# Side-chain swaps in a minibinder against a bacterial protein

The target is a bacterial pyridoxamine 5'-phosphate oxidase N-terminal domain-containing protein.

Target sequence: MRLKKPLERLFERERVCRVATAGLRGMPHLVPVCQVVAEGKIYFASGNDGRKALNLAANPRIAVTIDLYSDDWTHVKGVMVQGRARLHASGPRFRKIRALLYRKYPQYPREAALDESDSVVVEVTPTRVFTWGLGEPP

Starting binder sequence: GRSSSDVDFEKMTLGELKLEILAFYIKFIKSDEEARRNQSSQDASLSAMFKDAKRNKKSKAELRAAALALFANNEKLYEAFRRRFMRRAS

Co-folded model of the target and the binder:
Amino acid sequence: MRLKKPLERLFERERVCRVATAGLRGMPHLVPVCQVVAEGKIYFASGNDGRKALNLAANPRIAVTIDLYSDDWTHVKGVMVQGRARLHASGPRFRKIRALLYRKYPQYPREAALDESDSVVVEVTPTRVFTWGLGEPP
Amino acid sequence: GRSSSDVDFEKMTLGELKLEILAFYIKFIKSDEEARRNQSSQDASLSAMFKDAKRNKKSKAELRAAALALFANNEKLYEAFRRRFMRRAS
């Protein structure tokens, strides 16, 4: 499935989301990433030698969350997306998403350049979406 | 005969090769119960090999040789890797 437009805008506007992955043994790995959205899918970059890449190669299931905390608890909101990941080490999708990441985060080309020798682009295709506080009751 | 699904080492980038080695390793671990029992130490060794290859800017041929050496402790894994990745390495 694809994210609905309001959720695409939320993931594009927010600077960081949290991603959860797990390998064959099931130990959760939960870390922040810098995300972009394209075509209703969530994308982020990762090293191809890290725990996320190992986990997703073994188990493509991924959860992604954004929370918008407020001290006024009637205004807390957020989203969790469950989906499946695909890893791109090269090619048109890698280059397109790298360009989007570089536009959203000018820090990438200066401090953590993404190249085909040591980076992957993770493509998250949503399968279930859970929200709180984003759809007001009538 | 040859098929388009065979690994084409000469056309791959180094990053593509790393991802293919990772996918191969995981597929093997999923299919071999004995290999799964040792997965924790193998995962760490594979990650360390990739980090070393990055640090030392190893070529594709050097990366394949390093992976072959890493997999030498499991004869099935070694032979499967050799058949898939080690044709005419030089």

Every structure and every verdict on binding here comes from computational prediction, not from measurement.

## Round 1: I26A

If I26A is made in helix 1 of the starting binder, would you expect a stronger or weaker binder?

Stronger, by prediction. The starting design has no reliable placement on the target, whereas the variant docks with Ala26 against the target's helical Ala57 and Ala58. A methyl group probably lets the helices approach more closely than branched isoleucine allows. The variant becomes the parent, the best design so far and the base for further swaps.

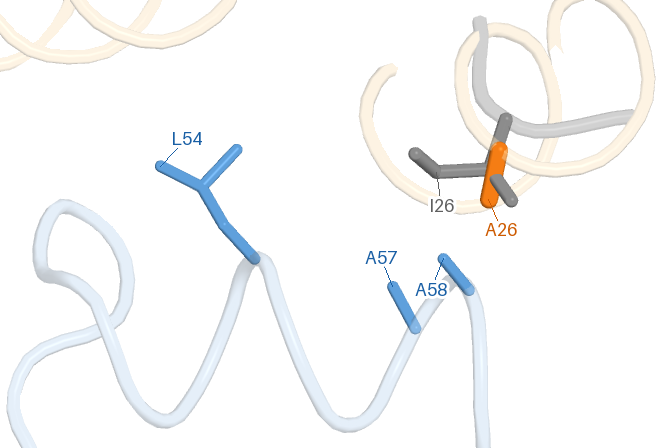
I26A near target Leu54, Ala57 and Ala58, with the old side chain gray, the new one orange and target residues blue. Only one of the repeated predictions is pictured each time, with dashes for its possible hydrogen bonds; some don't hold up in repeat predictions, and the text doesn't count them.

## Round 2: F50S

Would the binder bind better or worse after F50S, in helix 2?

Far worse, the prediction says. In the parent, Phe50 rests against the target's loop residue Asp49; with serine, no dependable bound arrangement emerges. A small hydroxyl side chain presumably cannot replace the ring's broad packing surface. Phe50 stays.

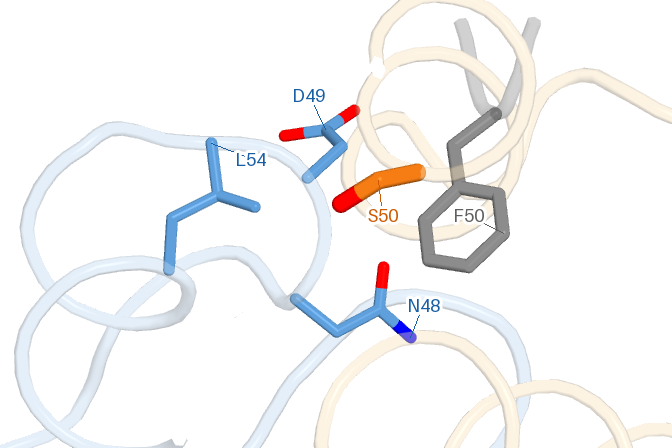
F50S laid over the parent's pose, with target Asn48, Asp49 and Leu54.

## Round 3: L14M

True or false: L14M, in helix 1, would cost the binder some of its binding to the target?

False; it gains predicted binding. Met14 lies against target Ser117, just as Leu14 does, and the new contacts appear elsewhere. The binder's Arg36 backbone hydrogen-bonds to target Arg25, its Gln39 packs against that same arginine, and its Asp43 meets target Arg51. Flexible, unbranched methionine may let the whole binder settle differently. L14M is carried forward.

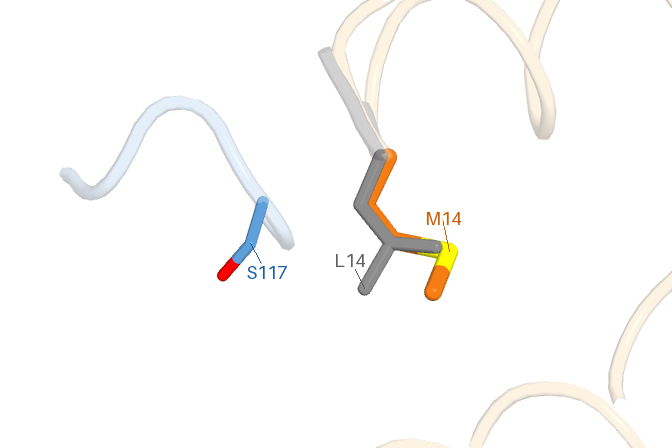
L14M beside target Ser117.

## Round 4: A23R

Where does the A23R variant land relative to the parent?

Above it, as computed. Ala23, in helix 1, has no consistent contact with the target, but Arg23 hydrogen-bonds to the backbone of Leu87 in a target strand. Arginine's reach and hydrogen-bond donors probably explain the gain, which comes even though the binder's Lys51 loses its bond to the backbone of target Asp49. The parent now includes A23R.

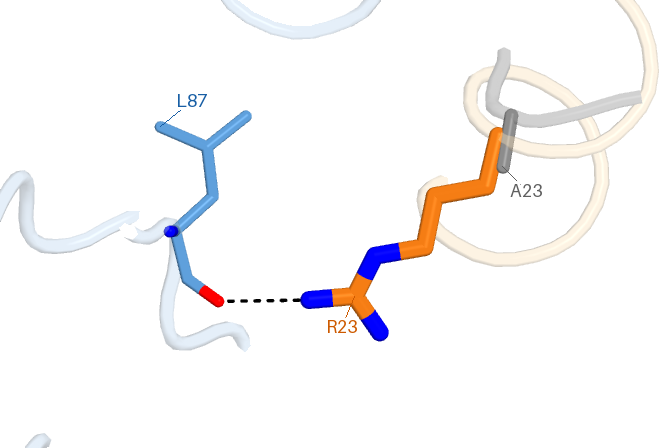
A23R beside target Leu87.

## Round 5: S47L

Gain, loss or no change from S47L, in helix 2?

A large predicted loss. Ser47 hydrogen-bonds to the backbone of target Asp49, which a leucine side chain cannot do, and the variant cannot be placed with confidence. In this parent, removing that polar anchor may leave too little to hold helix 2 against the target loop. The parent is unchanged.

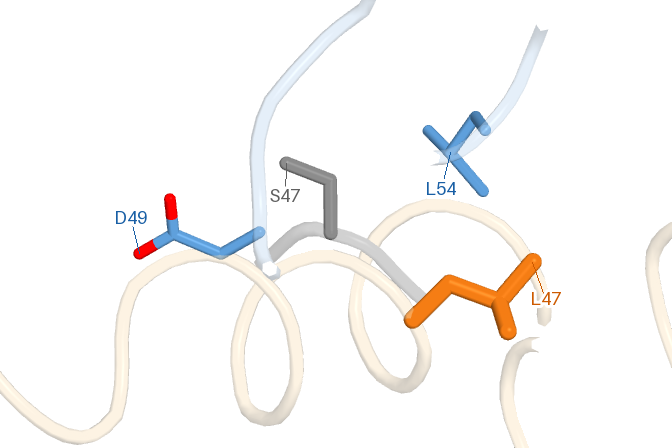
S47L superimposed on the parent's pose, with target Asp49 and Leu54.

## Round 6: Q39L+K54R

Would the Q39L+K54R variant, with both swaps in helix 2, outcompete the parent for the target?

No, it is predicted to lose. Gln39 only grazes target Leu24 in this parent, while Leu39 leans on target Arg25. Lys54 forms a salt bridge with target Asp118; Arg54 still touches that residue but bridges to target Asp49 instead. The binder's Leu22 also picks up target Ala53. These contacts do not explain the decline, and neither swap can be blamed separately. The pair is set aside.

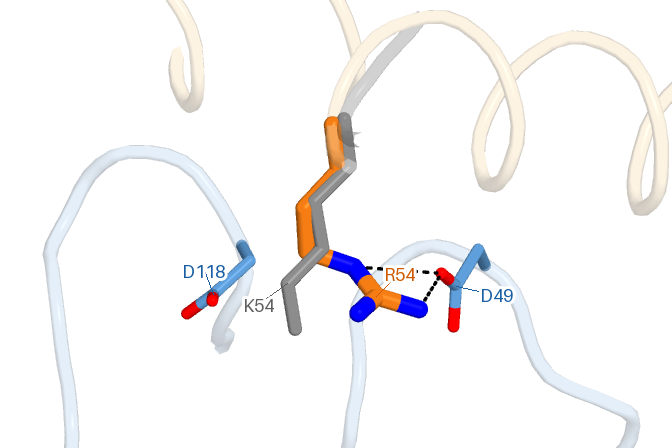
K54R with target Asp49 and Asp118.

## Round 7: S47K

If S47K is made, would you call the result a stronger or weaker binder?

Much weaker, according to the prediction. Lys47 lies against target Asp49 but gives up serine's hydrogen bond to that residue's backbone. Despite the opposite charges, no salt bridge appears, so the lost bond seems to go uncompensated. The swap is dropped.

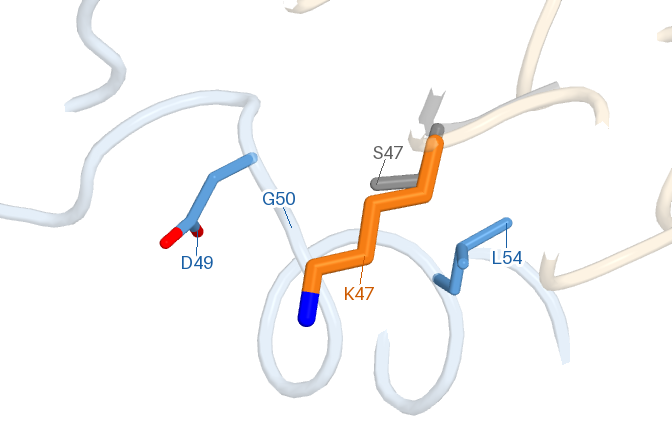
S47K with target Asp49, Gly50 and Leu54.

## Round 8: S47L+K54R

Would the binder bind better or worse after S47L+K54R?

Better, as modelled. Leu47 trades serine's hydrogen bond for packing across target Asp49, Gly50, Arg51 and Leu54. Arg54 shifts the salt bridge from target Asp118 to Asp49 while still touching Asp118. Elsewhere, the binder's Lys51 regains its bond to the Asp49 backbone, and its Leu22 meets target Ala53.

On this same parent, S47L alone fares far worse and K54R with Q39L fares worse, so the benefit appears to belong to the combination. Perhaps Arg54 secures the target loop, making serine's bond dispensable and letting leucine contribute its larger nonpolar surface. Both swaps enter the parent.

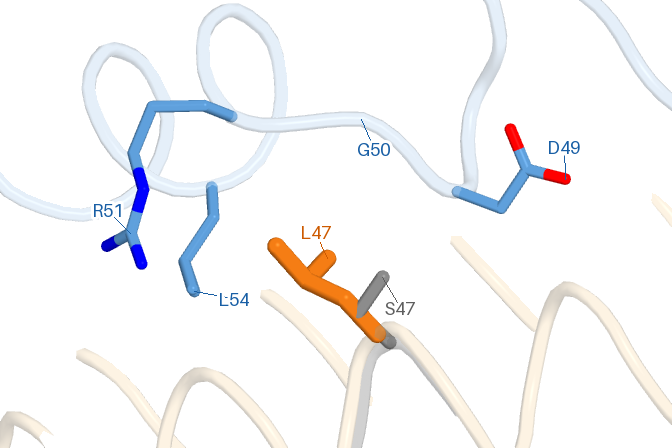
S47L with target Asp49, Gly50, Arg51 and Leu54.

## Round 9: K18I+R54Y

True or false: K18I+R54Y would cost the binder some of its binding?

True; predicted binding falls steeply, and no convincing complex forms. In the parent, Lys18 in helix 1 touches target Asn48, hydrogen-bonds to the backbone of target Ser117 and pairs with target Asp118, while Arg54 pairs with target Asp49. The swaps remove both positive charges from this acidic patch, a likely cause, though their shares cannot be separated. Neither is kept.

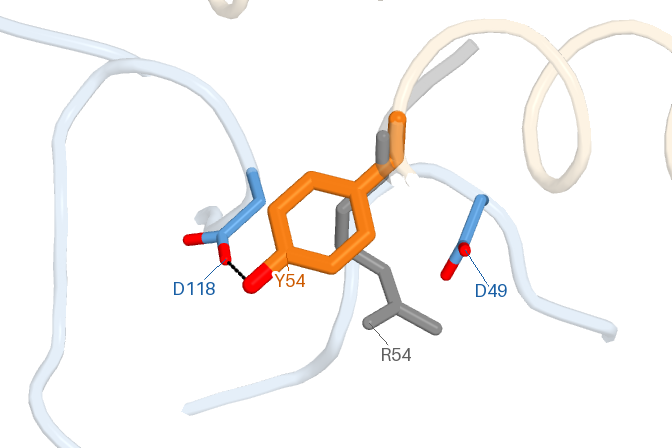
R54Y with target Asp49 and Asp118.

## Round 10: Y25T+D43Y

Where does Y25T+D43Y land relative to the parent?

Far below it in the prediction. Tyr25, in helix 1, packs against target Leu54, whereas the shorter Thr25 makes no lasting target contact. In helix 2, Tyr43 preserves Asp43's contact with that leucine but cannot form its salt bridge to target Arg51. The lost packing, the lost charge pair or both could be responsible. The parent keeps Tyr25 and Asp43.

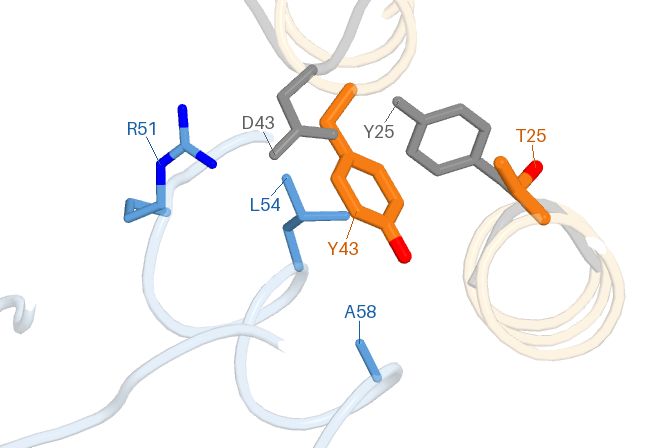
Y25T+D43Y with target Arg51, Leu54 and Ala58.

## Round 11: Y25H

Gain, loss or no change from Y25H?

A heavy computed loss. With histidine in place of the tyrosine that rests on target Leu54, the binder's position becomes uncertain. Histidine is aromatic too, but smaller and more polar, so it probably covers leucine less well. This single swap suggests that Tyr25 matters in its own right, and the tyrosine stays.

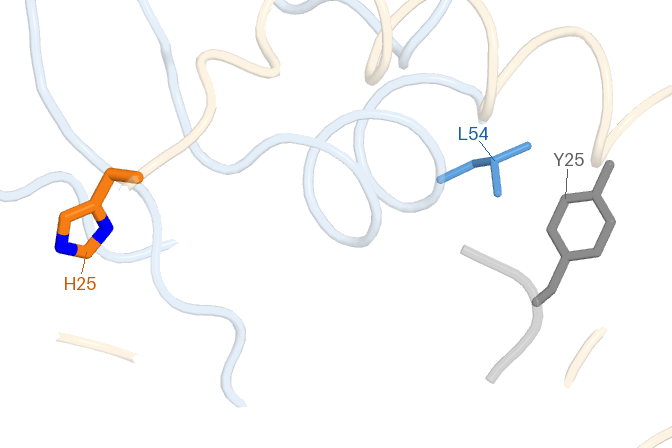
Y25H laid over the parent's pose, with target Leu54.

## Round 12: A67V

Would the A67V variant, altered in helix 3, outcompete the parent for the target?

No, it is expected to lose by a wide margin. Ala67 has no regular contact with the target, yet the valine variant fails to dock reliably. Interface contacts offer no explanation. Valine is bulkier and less suited to helices, so it may disturb the binder's own fold. Ala67 remains.

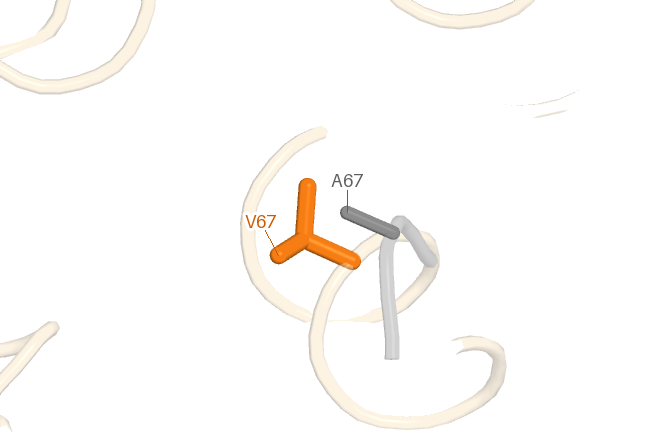
A67V superimposed on the parent's pose, with no target residue near enough to draw.

## Round 13: K51R

If K51R is made in helix 2, is the result a stronger or weaker binder?

A far weaker one, by prediction. Lys51 packs against target Asp49 and hydrogen-bonds to its backbone, while the arginine variant finds no trustworthy placement. The charge is conserved, so shape is the likelier problem: the broad guanidinium group may not fit beside a loop that the binder's Arg54 already engages. The parent retains Lys51.

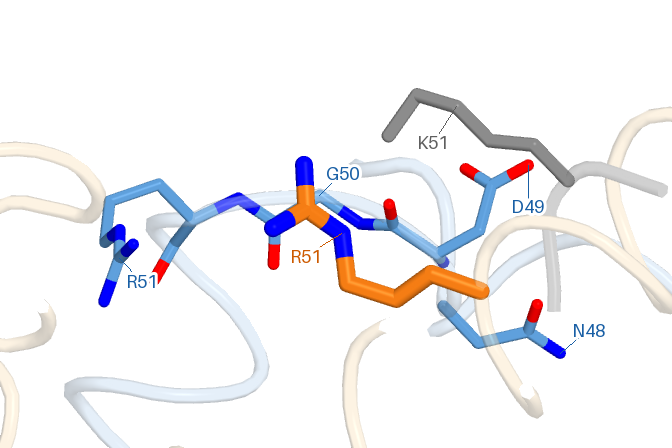
K51R laid over the parent's pose, with target Asn48, Asp49, Gly50 and Arg51.

## Round 14: L19I

Would the binder bind better or worse after L19I, in helix 1?

Neither; predicted binding is similar. Ile19 keeps leucine's contacts with target Leu87 and Ala89 and adds target Val120, while the binder's Leu22 reaches target Leu54. This nonpolar patch seems to accept either isomer, and the extra contacts bring no clear advantage. Leu19 stays.

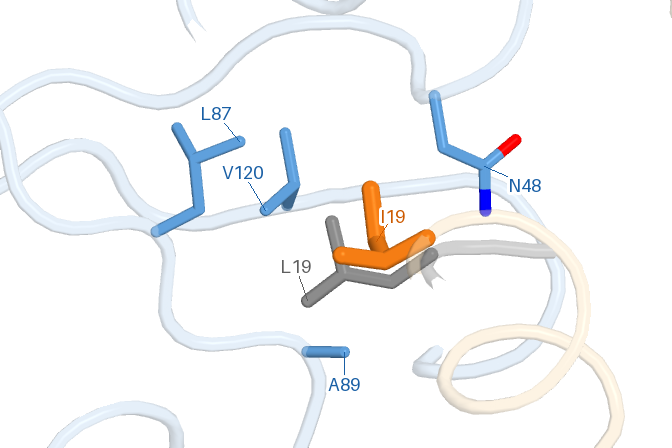
L19I with target Asn48, Leu87, Ala89 and Val120.

## Round 15: Q39L

True or false: Q39L by itself would cost the binder some of its binding?

False; binding is predicted to hold. Gln39 packs against target Arg25, whereas Leu39 hydrogen-bonds to it through the binder's backbone, which needs no polar side chain. The binder's Asp43 also gains a salt bridge to that arginine. The rearrangement appears to be an even trade, and the parent stands.

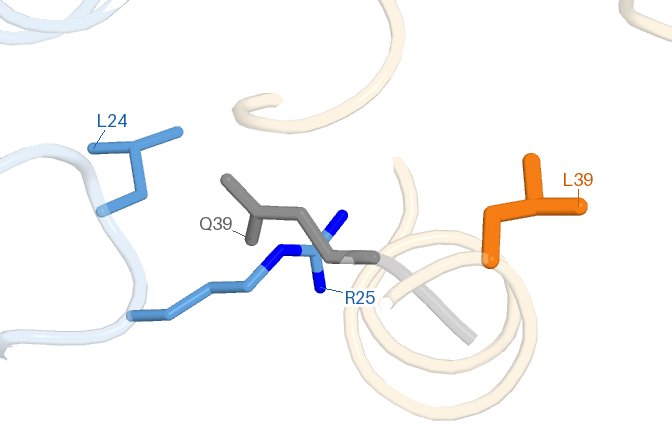
Q39L with target Leu24 and Arg25.

## Round 16: Q39L+A44E

Where does Q39L+A44E land relative to the parent?

On par, as computed. Leu39's backbone bond and Asp43's salt bridge to target Arg25 appear again, and the binder's Leu22 touches target Leu54. Ala44, in helix 2, has no persistent target contact, and Glu44 merely brushes target Arg51 without forming a salt bridge. Since Q39L alone is also neutral, the added charge seems to contribute little. Neither swap is adopted.

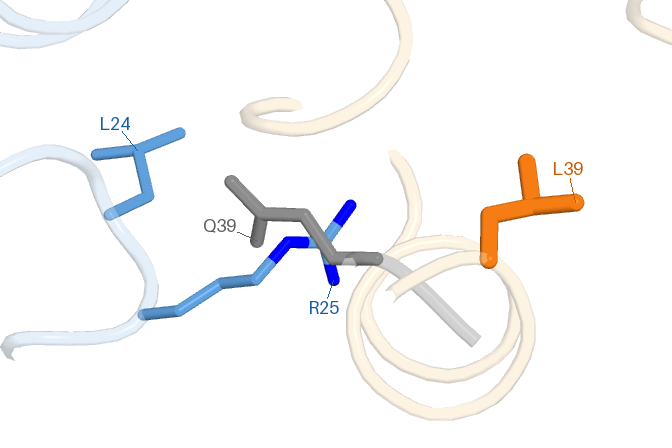
Q39L in the Q39L+A44E variant, with target Leu24 and Arg25.

## The resulting design

The best design overall is the parent from round 8, carrying L14M+A23R+I26A+S47L+K54R. It has a confidently modelled interface and is predicted to bind far better than the start.

Final binder sequence: GRSSSDVDFEKMTMGELKLEILRFYAKFIKSDEEARRNQSSQDASLLAMFKDARRNKKSKAELRAAALALFANNEKLYEAFRRRFMRRAS

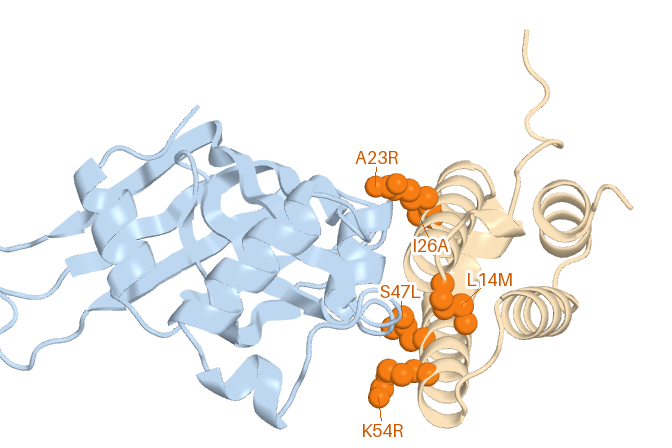
The whole final complex, with the target pale blue, the binder pale orange and side chains that differ from the start as orange spheres.

## What this target wants from a binder

The predictions favor positive side chains facing the target's acidic loops, with binder Lys18 at Asp118 and binder Arg54 at Asp49. Around target Asp49 they also favor the large ring of binder Phe50 and lysine rather than arginine at position 51. Leucine at binder position 47 helps in company with Arg54; alongside Lys54, hydrogen-bonding serine does far better than leucine or lysine.

Against the target helix, the favored binder offers small Ala26 to Ala57 and Ala58, broad Tyr25 to Leu54, and acidic Asp43 to Arg51. Along binder helix 1, the predictions prefer methionine at 14 and arginine at 23, although Arg23's hydrogen bond is not among the final contacts. They tolerate leucine or isoleucine at 19, and position 39 accepts leucine in the final design, with or without glutamate at 44.

They argue against bulky isoleucine at binder position 26, smaller polar residues at 25 or 50, stripping the charges from 18 and 54 together, and valine at 67, even though that position lies away from the target.